Biochemist: The target is a transglutaminase-like cysteine peptidase from Gammaproteobacteria.

Its sequence is: MLAVRRMQALLSLIAENSNRPERLKINLVNDFFSKVTYTEDKQVWGVNDFWSTPAELLAKDKGDAEDFAIAKYFTLIAMGVDEKKLYFSYVTATRIKRSHMVLTYFRTPTSEPLVLDSLTDRVLKASVRSDLIPIYSFNAKDLRDSTQASSKQGFESSMHLWGQMINRMQQGILK

The starting minibinder is: RWREHFRAANGGRSPEEREALWAEPDPDPPFRSPEDVVLQMIRNFAATEDGEVDFLELRRAYRRLR

Structural biologist: Every structure and every effect on binding here comes from computation rather than experiment.

Biochemist: True or false: with the starting design as the baseline, p.Asp26Tyr/p.Ile42Leu would favor binding.

Structural biologist: False; predicted binding is about the same. The binder's loop residue Asp26 forms salt bridges with target Lys141 and Arg144 but sits near the like-charged Glu83. Tyrosine instead packs against target Glu83, Lys84 and Lys141 and hydrogen-bonds to Asn139. In binder helix 3, Leu42 keeps the contact with target Leu11 and adds Met7. Gains and losses may cancel, and the baseline stays.

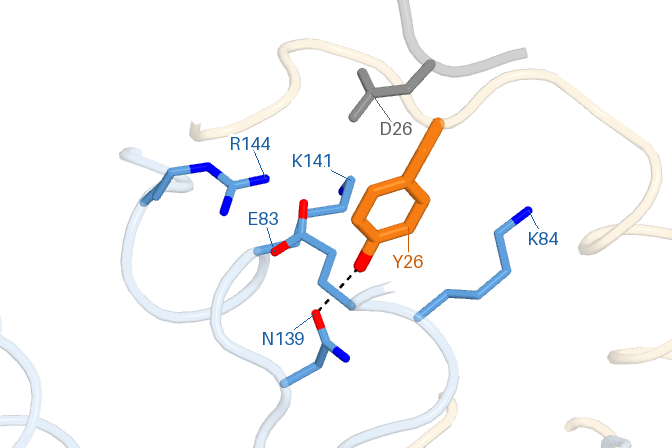
The p.Asp26Tyr edit, with the old side chain gray, the new one orange, and target Glu83, Lys84, Asn139, Lys141 and Arg144 blue. Dashes in these pictures mark polar contacts in a single prediction; some don't hold up in repeat predictions, and the text doesn't count them.

Biochemist: Is p.His5Gly/p.Leu58Lys an upgrade over the baseline?

Structural biologist: No, it's a predicted downgrade. His5, in binder helix 1, lies along the target strand from Pro134 to Ser137 and hydrogen-bonds to Ser137; glycine only grazes Pro134. In binder helix 4, Leu58 rests on target Leu11, whereas lysine just brushes Gln8. Either loss could matter, and glycine may also loosen its helix.

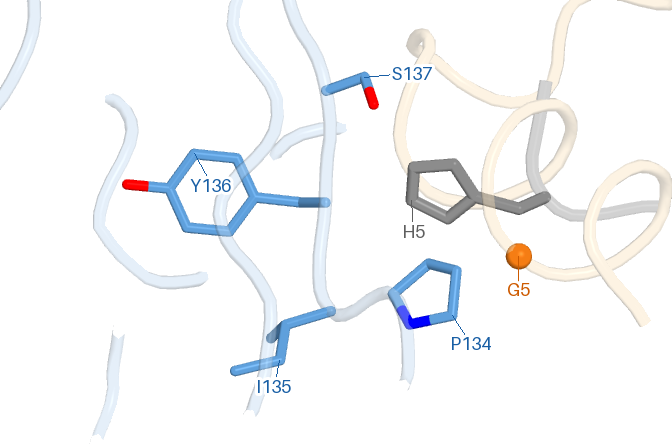
The p.His5Gly edit beside target Pro134, Ile135, Tyr136 and Ser137.

Biochemist: Should the p.Asp28Ile/p.Met41Arg variant be considered a downgrade?

Structural biologist: Yes, a large one in the predictions, which cannot place this binder reliably. In the baseline, the binder's loop residue Asp28 hardly reaches target Arg144, while Met41 in helix 3 sits against target Pro54. Putting a charge into that nonpolar contact is a plausible cause, but the edits aren't separated.

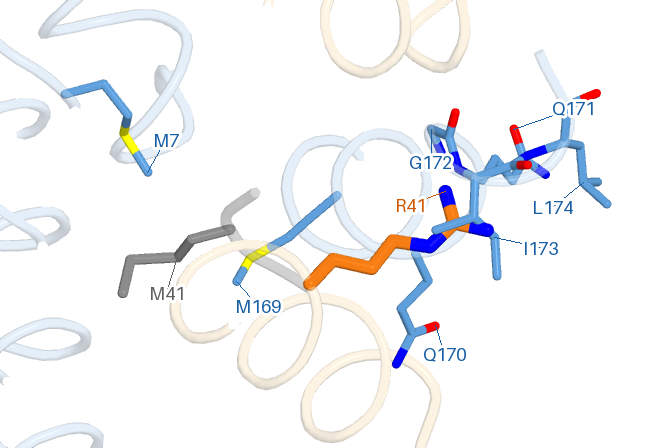
The p.Met41Arg edit laid onto the baseline pose, with target Met7 and Met169 through Leu174.

Biochemist: Is p.Leu21Tyr/p.Asp26Tyr harmful or helpful?

Structural biologist: Neither, according to the predictions. Leu21 in binder helix 2 only skims target Lys84, and tyrosine there reaches far enough to lie against Lys141. Binder Tyr26 contacts target Glu83 but gives up the aspartate's salt bridges, which may offset the new packing.

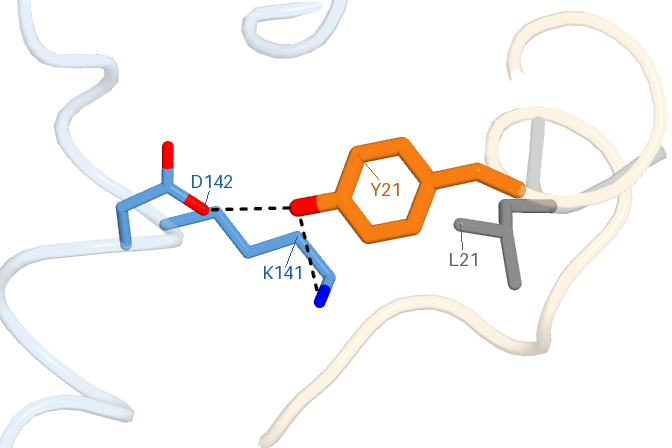
The p.Leu21Tyr edit near target Lys141 and Asp142.

Biochemist: Would the p.Glu19Asn/p.Leu58Pro variant be a stronger or a weaker candidate?

Structural biologist: Weaker, as modelled. Position 19 in binder helix 2 touches target Pro109 with either side chain. Binder Pro58, however, loses target Leu11, and farther along helix 4, Tyr62 loses target Leu11 and Ile14, and Leu65 loses target Ser12. Proline lacks the backbone hydrogen-bond donor a helix uses, so it may be distorting this one.

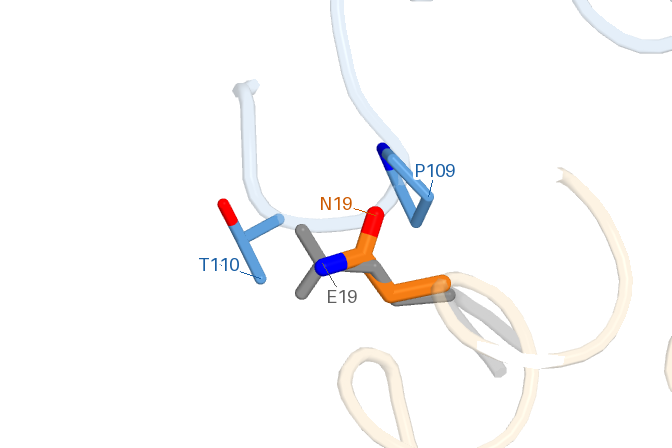
The p.Glu19Asn edit with target Pro109 and Thr110.

Biochemist: Is the interaction likely to be reinforced by p.Pro15Leu/p.Arg66Phe?

Structural biologist: No, it's predicted to be undermined. Leu15 in binder helix 2 meets target Thr110 just as proline does, and the terminal Phe66 settles against target Ala15, which arginine scarcely reaches. Elsewhere, binder Tyr62 loses target Ile14, but the contacts don't clearly explain the decline.

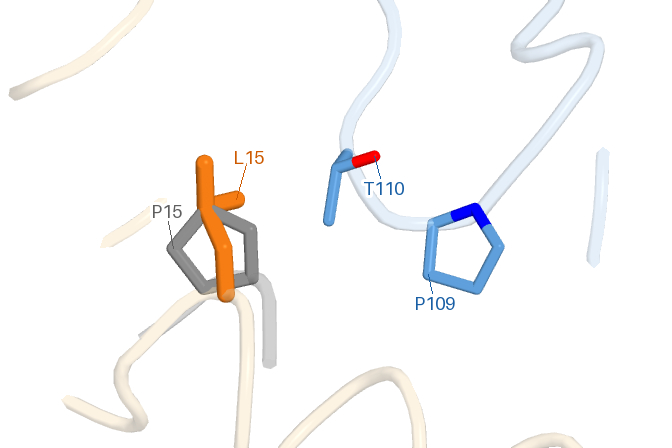
The p.Pro15Leu edit with target Pro109 and Thr110.

Biochemist: True or false: relative to the baseline, p.Thr48Ile would favor binding.

Structural biologist: True in the predictions, and this variant becomes the baseline. Thr48 in binder helix 3 contacts target Glu56; isoleucine keeps that and adds Ala55, while binder Val53 gains target Val4. A larger side chain with no hydroxyl probably covers the alanine's nonpolar surface better.

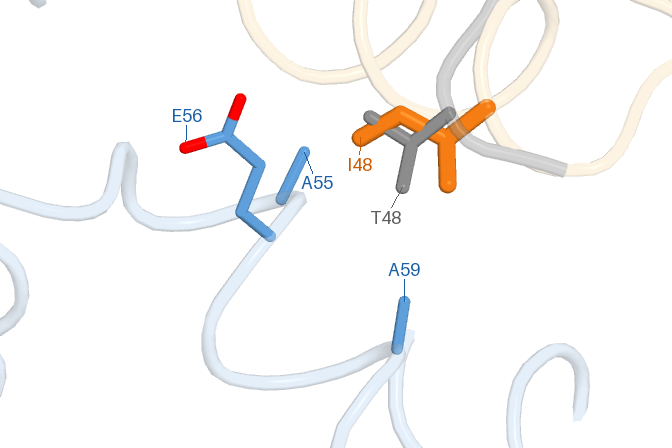
The p.Thr48Ile edit beside target Ala55, Glu56 and Ala59.

Biochemist: Is p.Ala9Arg an upgrade over that baseline?

Structural biologist: No, it's computed to be a sideways move. Ala9 in binder helix 1 touches target Ser137. Arginine hydrogen-bonds to that residue's backbone and forms a salt bridge with target Asp142. But binder Arg1 loses target Ser130 and Pro134, and binder Phe6 loses target Thr104, perhaps cancelling the gain.

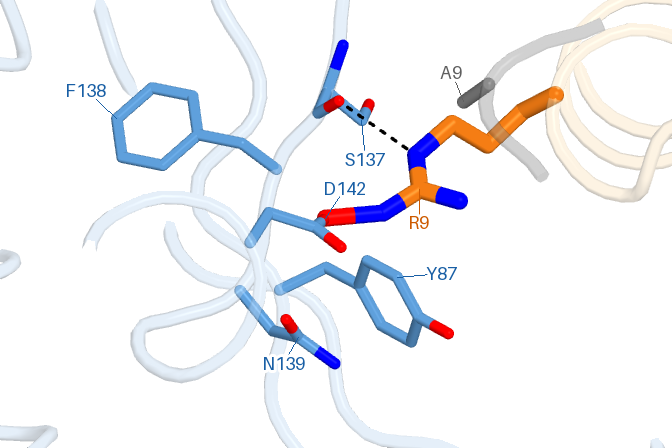
The p.Ala9Arg edit among target Tyr87, Ser137, Phe138, Asn139 and Asp142.

Biochemist: Should we count p.Arg18Gln/p.Leu21Tyr as a downgrade?

Structural biologist: No, a predicted upgrade, and both edits are carried forward. In the baseline's helix 2, Arg18 makes only glancing contacts and Leu21 no lasting ones. Gln18 hydrogen-bonds to target Tyr87 and packs against Pro109. Binder Tyr21 lies against target Lys84 and Lys141 and hydrogen-bonds to Asp142, so its ring and hydroxyl both seem useful. Still, p.Leu21Tyr brings no gain when paired with p.Asp26Tyr, and neither edit here can take sole credit.

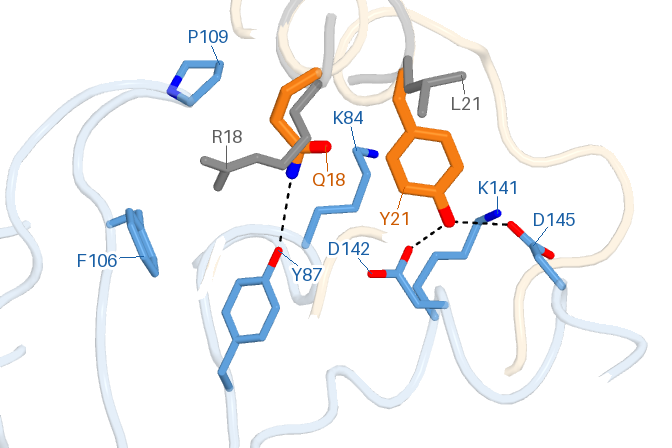
The p.Arg18Gln/p.Leu21Tyr edits with target residues including Lys84, Tyr87, Pro109, Lys141 and Asp142.

Biochemist: Does p.Arg13Thr/p.Trp22Arg harm or help?

Structural biologist: It harms predicted binding. Trp22 in binder helix 2 spreads across target Lys84, Lys85 and Phe106 through Pro109. Arginine replaces all that with a hydrogen bond to target Tyr87, and binder Gln18 loses its contacts. In the binder's loop, Thr13 lacks Arg13's salt bridge to target Asp142. Losing the broad indole ring looks costly, though both edits may contribute.

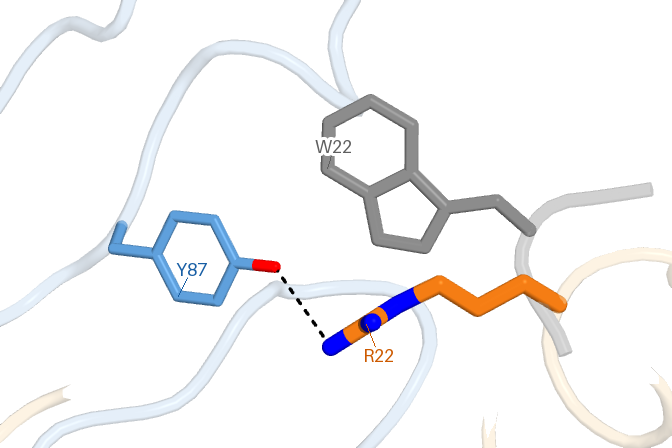
The p.Trp22Arg edit near target Tyr87, with the baseline binder laid onto the variant's pose.

Biochemist: Would p.Asp26Thr/p.Tyr62Asp make a stronger or a weaker candidate?

Structural biologist: Far weaker, the predictions suggest, with no dependable pose to read new contacts from. In the baseline, binder Asp26 pairs with target Arg144, and binder Tyr62 covers target Leu11, Ile14 and Ala15. A short, charged aspartate probably suits that hydrophobic patch poorly, though the lost salt bridge could also count.

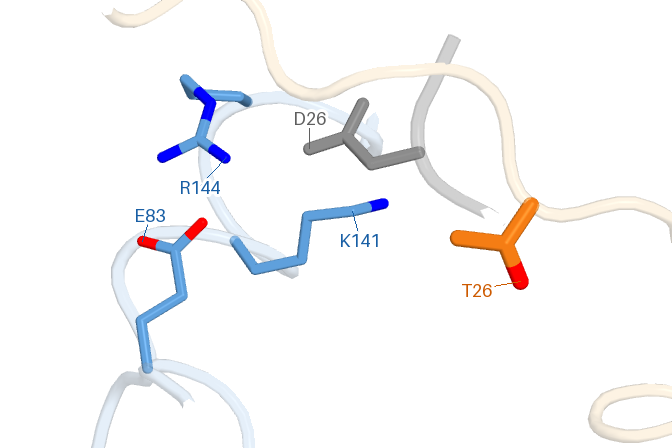
The p.Asp26Thr edit laid onto the baseline pose, with target Glu83, Lys141 and Arg144.

Biochemist: Is p.Pro30Met/p.Asn44Asp likely to reinforce the interaction?

Structural biologist: Yes, it's predicted to, and both edits join the baseline. The binder's loop residue Pro30 touches target Arg144, whereas the longer, flexible methionine finds the hydrophobic Ile166. In binder helix 3, Asp44 keeps asparagine's hydrogen bond to target Thr53 and contact with Ala55, but loses Met169. Binder Gln40 and Ala9 gain hydrogen bonds to target Met169 and Gln148, respectively. The new nonpolar contact may help, but neither edit is tested alone.

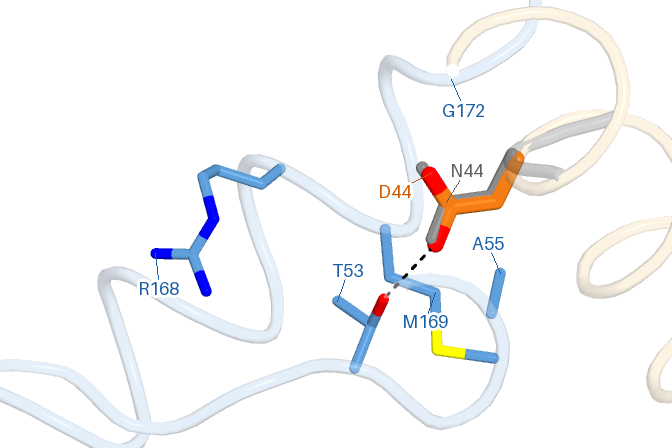
The p.Asn44Asp edit among target Thr53, Ala55, Arg168, Met169 and Gly172.

Biochemist: True or false: p.Ile42Phe would favor binding over this baseline.

Structural biologist: False; it's expected to disfavor binding. Binder Ile42 rests on target Leu11. Phenylalanine adds target Met7, but binder Tyr62 loses target Ile14. Leucine also reaches Met7, in a variant with no net change, so the trouble may be the rigid ring crowding a patch shared with helix 4.

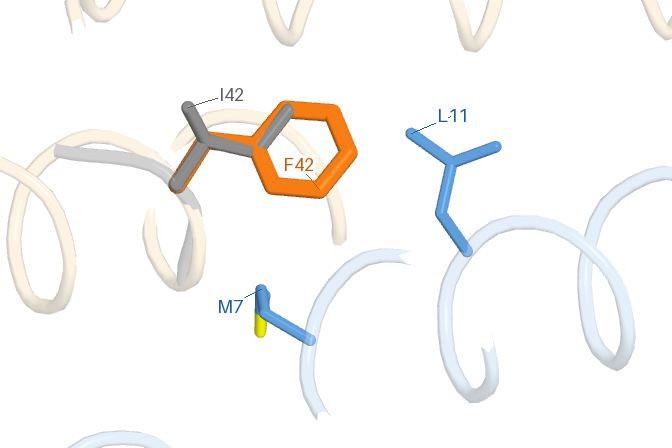
The p.Ile42Phe edit beside target Met7 and Leu11.

Biochemist: Is p.Tyr21Ser/p.Gln40Leu an upgrade?

Structural biologist: No, it's modelled as a downgrade. In this baseline, binder Tyr21 hydrogen-bonds to target Asp142, Asp145 and Thr147; serine, presumably too short, holds on to nothing. In binder helix 3, Leu40 packs against target Met169, Gln170 and Ile173 but cannot make glutamine's hydrogen bond to the Met169 backbone. The extra packing, and new bonds from the binder's loop, apparently don't repay those losses.

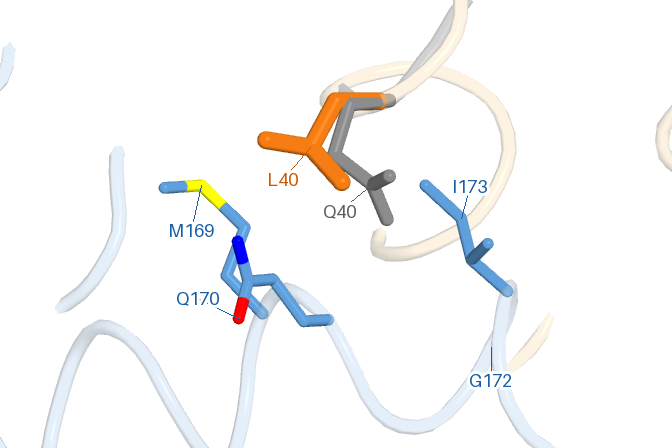
The p.Gln40Leu edit with target Met169, Gln170, Gly172 and Ile173.

Biochemist: Should p.Tyr62Glu be considered a downgrade from the baseline?

Structural biologist: Yes, a large predicted one. The binder's tyrosine covers target Leu11, Ile14 and Ala15, while glutamate makes no stable contact, and binder Leu65 loses target Ser12 too. This edit stands alone, so it points directly to position 62, where a carboxylate probably gives up water with no partner to compensate.

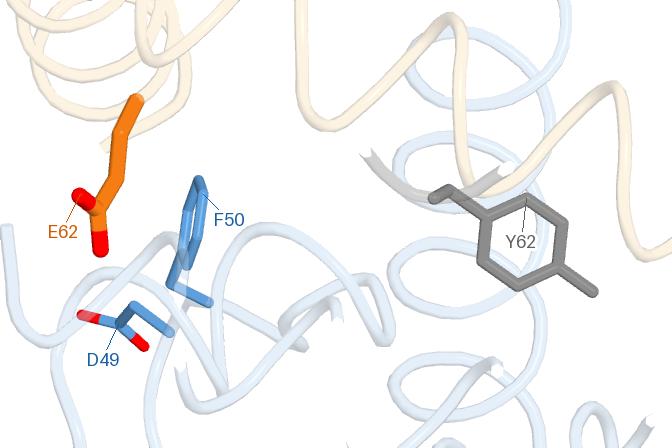
The p.Tyr62Glu edit with target Asp49 and Phe50, the baseline binder laid onto the variant's pose.

Biochemist: Is p.Tyr62Trp harmful or helpful?

Structural biologist: Neither, by prediction, so tyrosine stays. Tryptophan covers the same target residues, Leu11, Ile14 and Ala15, and binder Leu65 picks up target Leu11. That suggests the patch needs a broad nonpolar face more than tyrosine's hydroxyl.

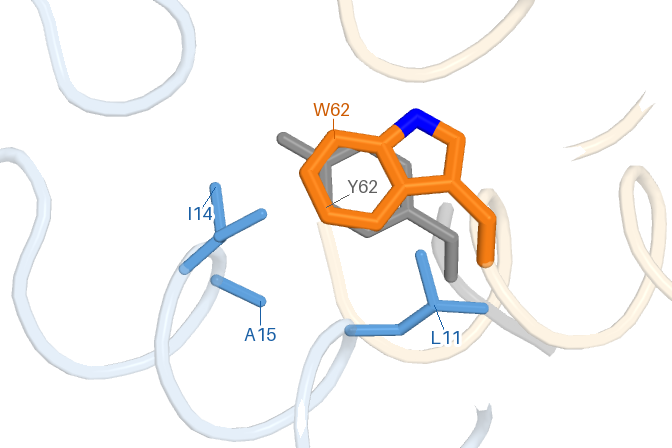
The p.Tyr62Trp edit beside target Leu11, Ile14 and Ala15.

Biochemist: Would the p.Asp28His/p.Gln40Tyr variant be a stronger or a weaker candidate?

Structural biologist: Weaker, as computed. Binder His28 packs against and hydrogen-bonds to target Arg144, which aspartate only grazes. Binder Tyr40 touches target Met169 and Gln170 but, like leucine, lacks the backbone hydrogen bond. Binder Arg13 also loses its salt bridge, and binder Asp44 comes near the like-charged target Glu56. Any of these might outweigh the histidine's contacts.

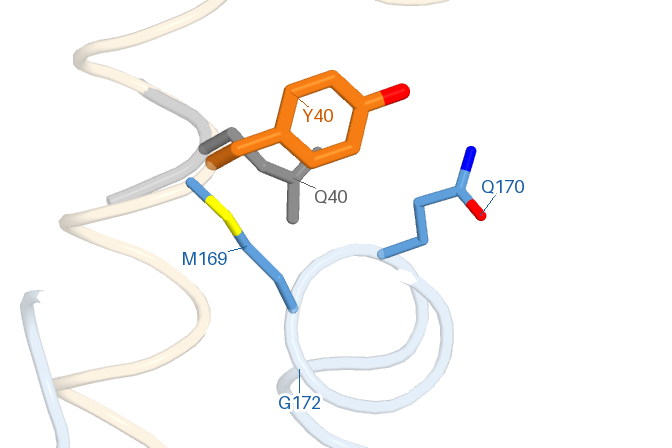
The p.Gln40Tyr edit with target Met169, Gln170 and Gly172.

Biochemist: Which design is best overall?

Structural biologist: The one carrying p.Arg18Gln/p.Leu21Tyr/p.Pro30Met/p.Asn44Asp/p.Thr48Ile. Its predicted binding is far better than the starting design's, and its interface is modelled with confidence.

Its sequence is: RWREHFRAANGGRSPEEQEAYWAEPDPDPMFRSPEDVVLQMIRDFAAIEDGEVDFLELRRAYRRLR

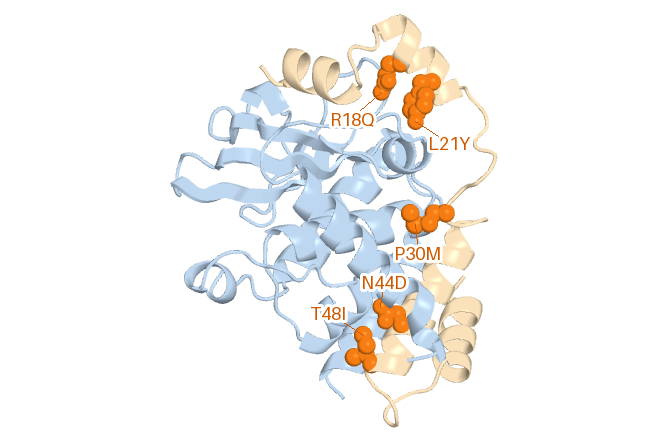
The whole final complex, with the target pale blue, the binder pale orange and the side chains that differ from the start as orange spheres.

Biochemist: What does this target want from a binder?

Structural biologist: The predictions favor nonpolar cover on several patches. The clearest cases, from single edits, are an aromatic ring at binder position 62 over target Leu11, Ile14 and Ala15, isoleucine at binder 48 against target Ala55, and an aliphatic side chain rather than phenylalanine at binder 42. Paired edits less directly support binder Trp22 near target Phe106, binder Met41 on target Pro54 and binder Met30 on target Ile166. Binder Trp2, Phe6 and Phe45 also pack broadly, though no variant tests them.

Around that packing, the predictions favor polar groups that reach a partner: binder His5 to target Ser137, binder Gln18 to target Tyr87, binder Arg13 and Tyr21 to target Asp142, binder Gln40 to the target's Met169 backbone, and binder Asp44 to target Thr53. These too are inferred from paired edits.

They disfavor variants that put charge on the hydrophobic patches, place glycine or proline within a contacting helix, or shorten a side chain that spans a gap. An added contact tends to bring no predicted gain when it displaces others.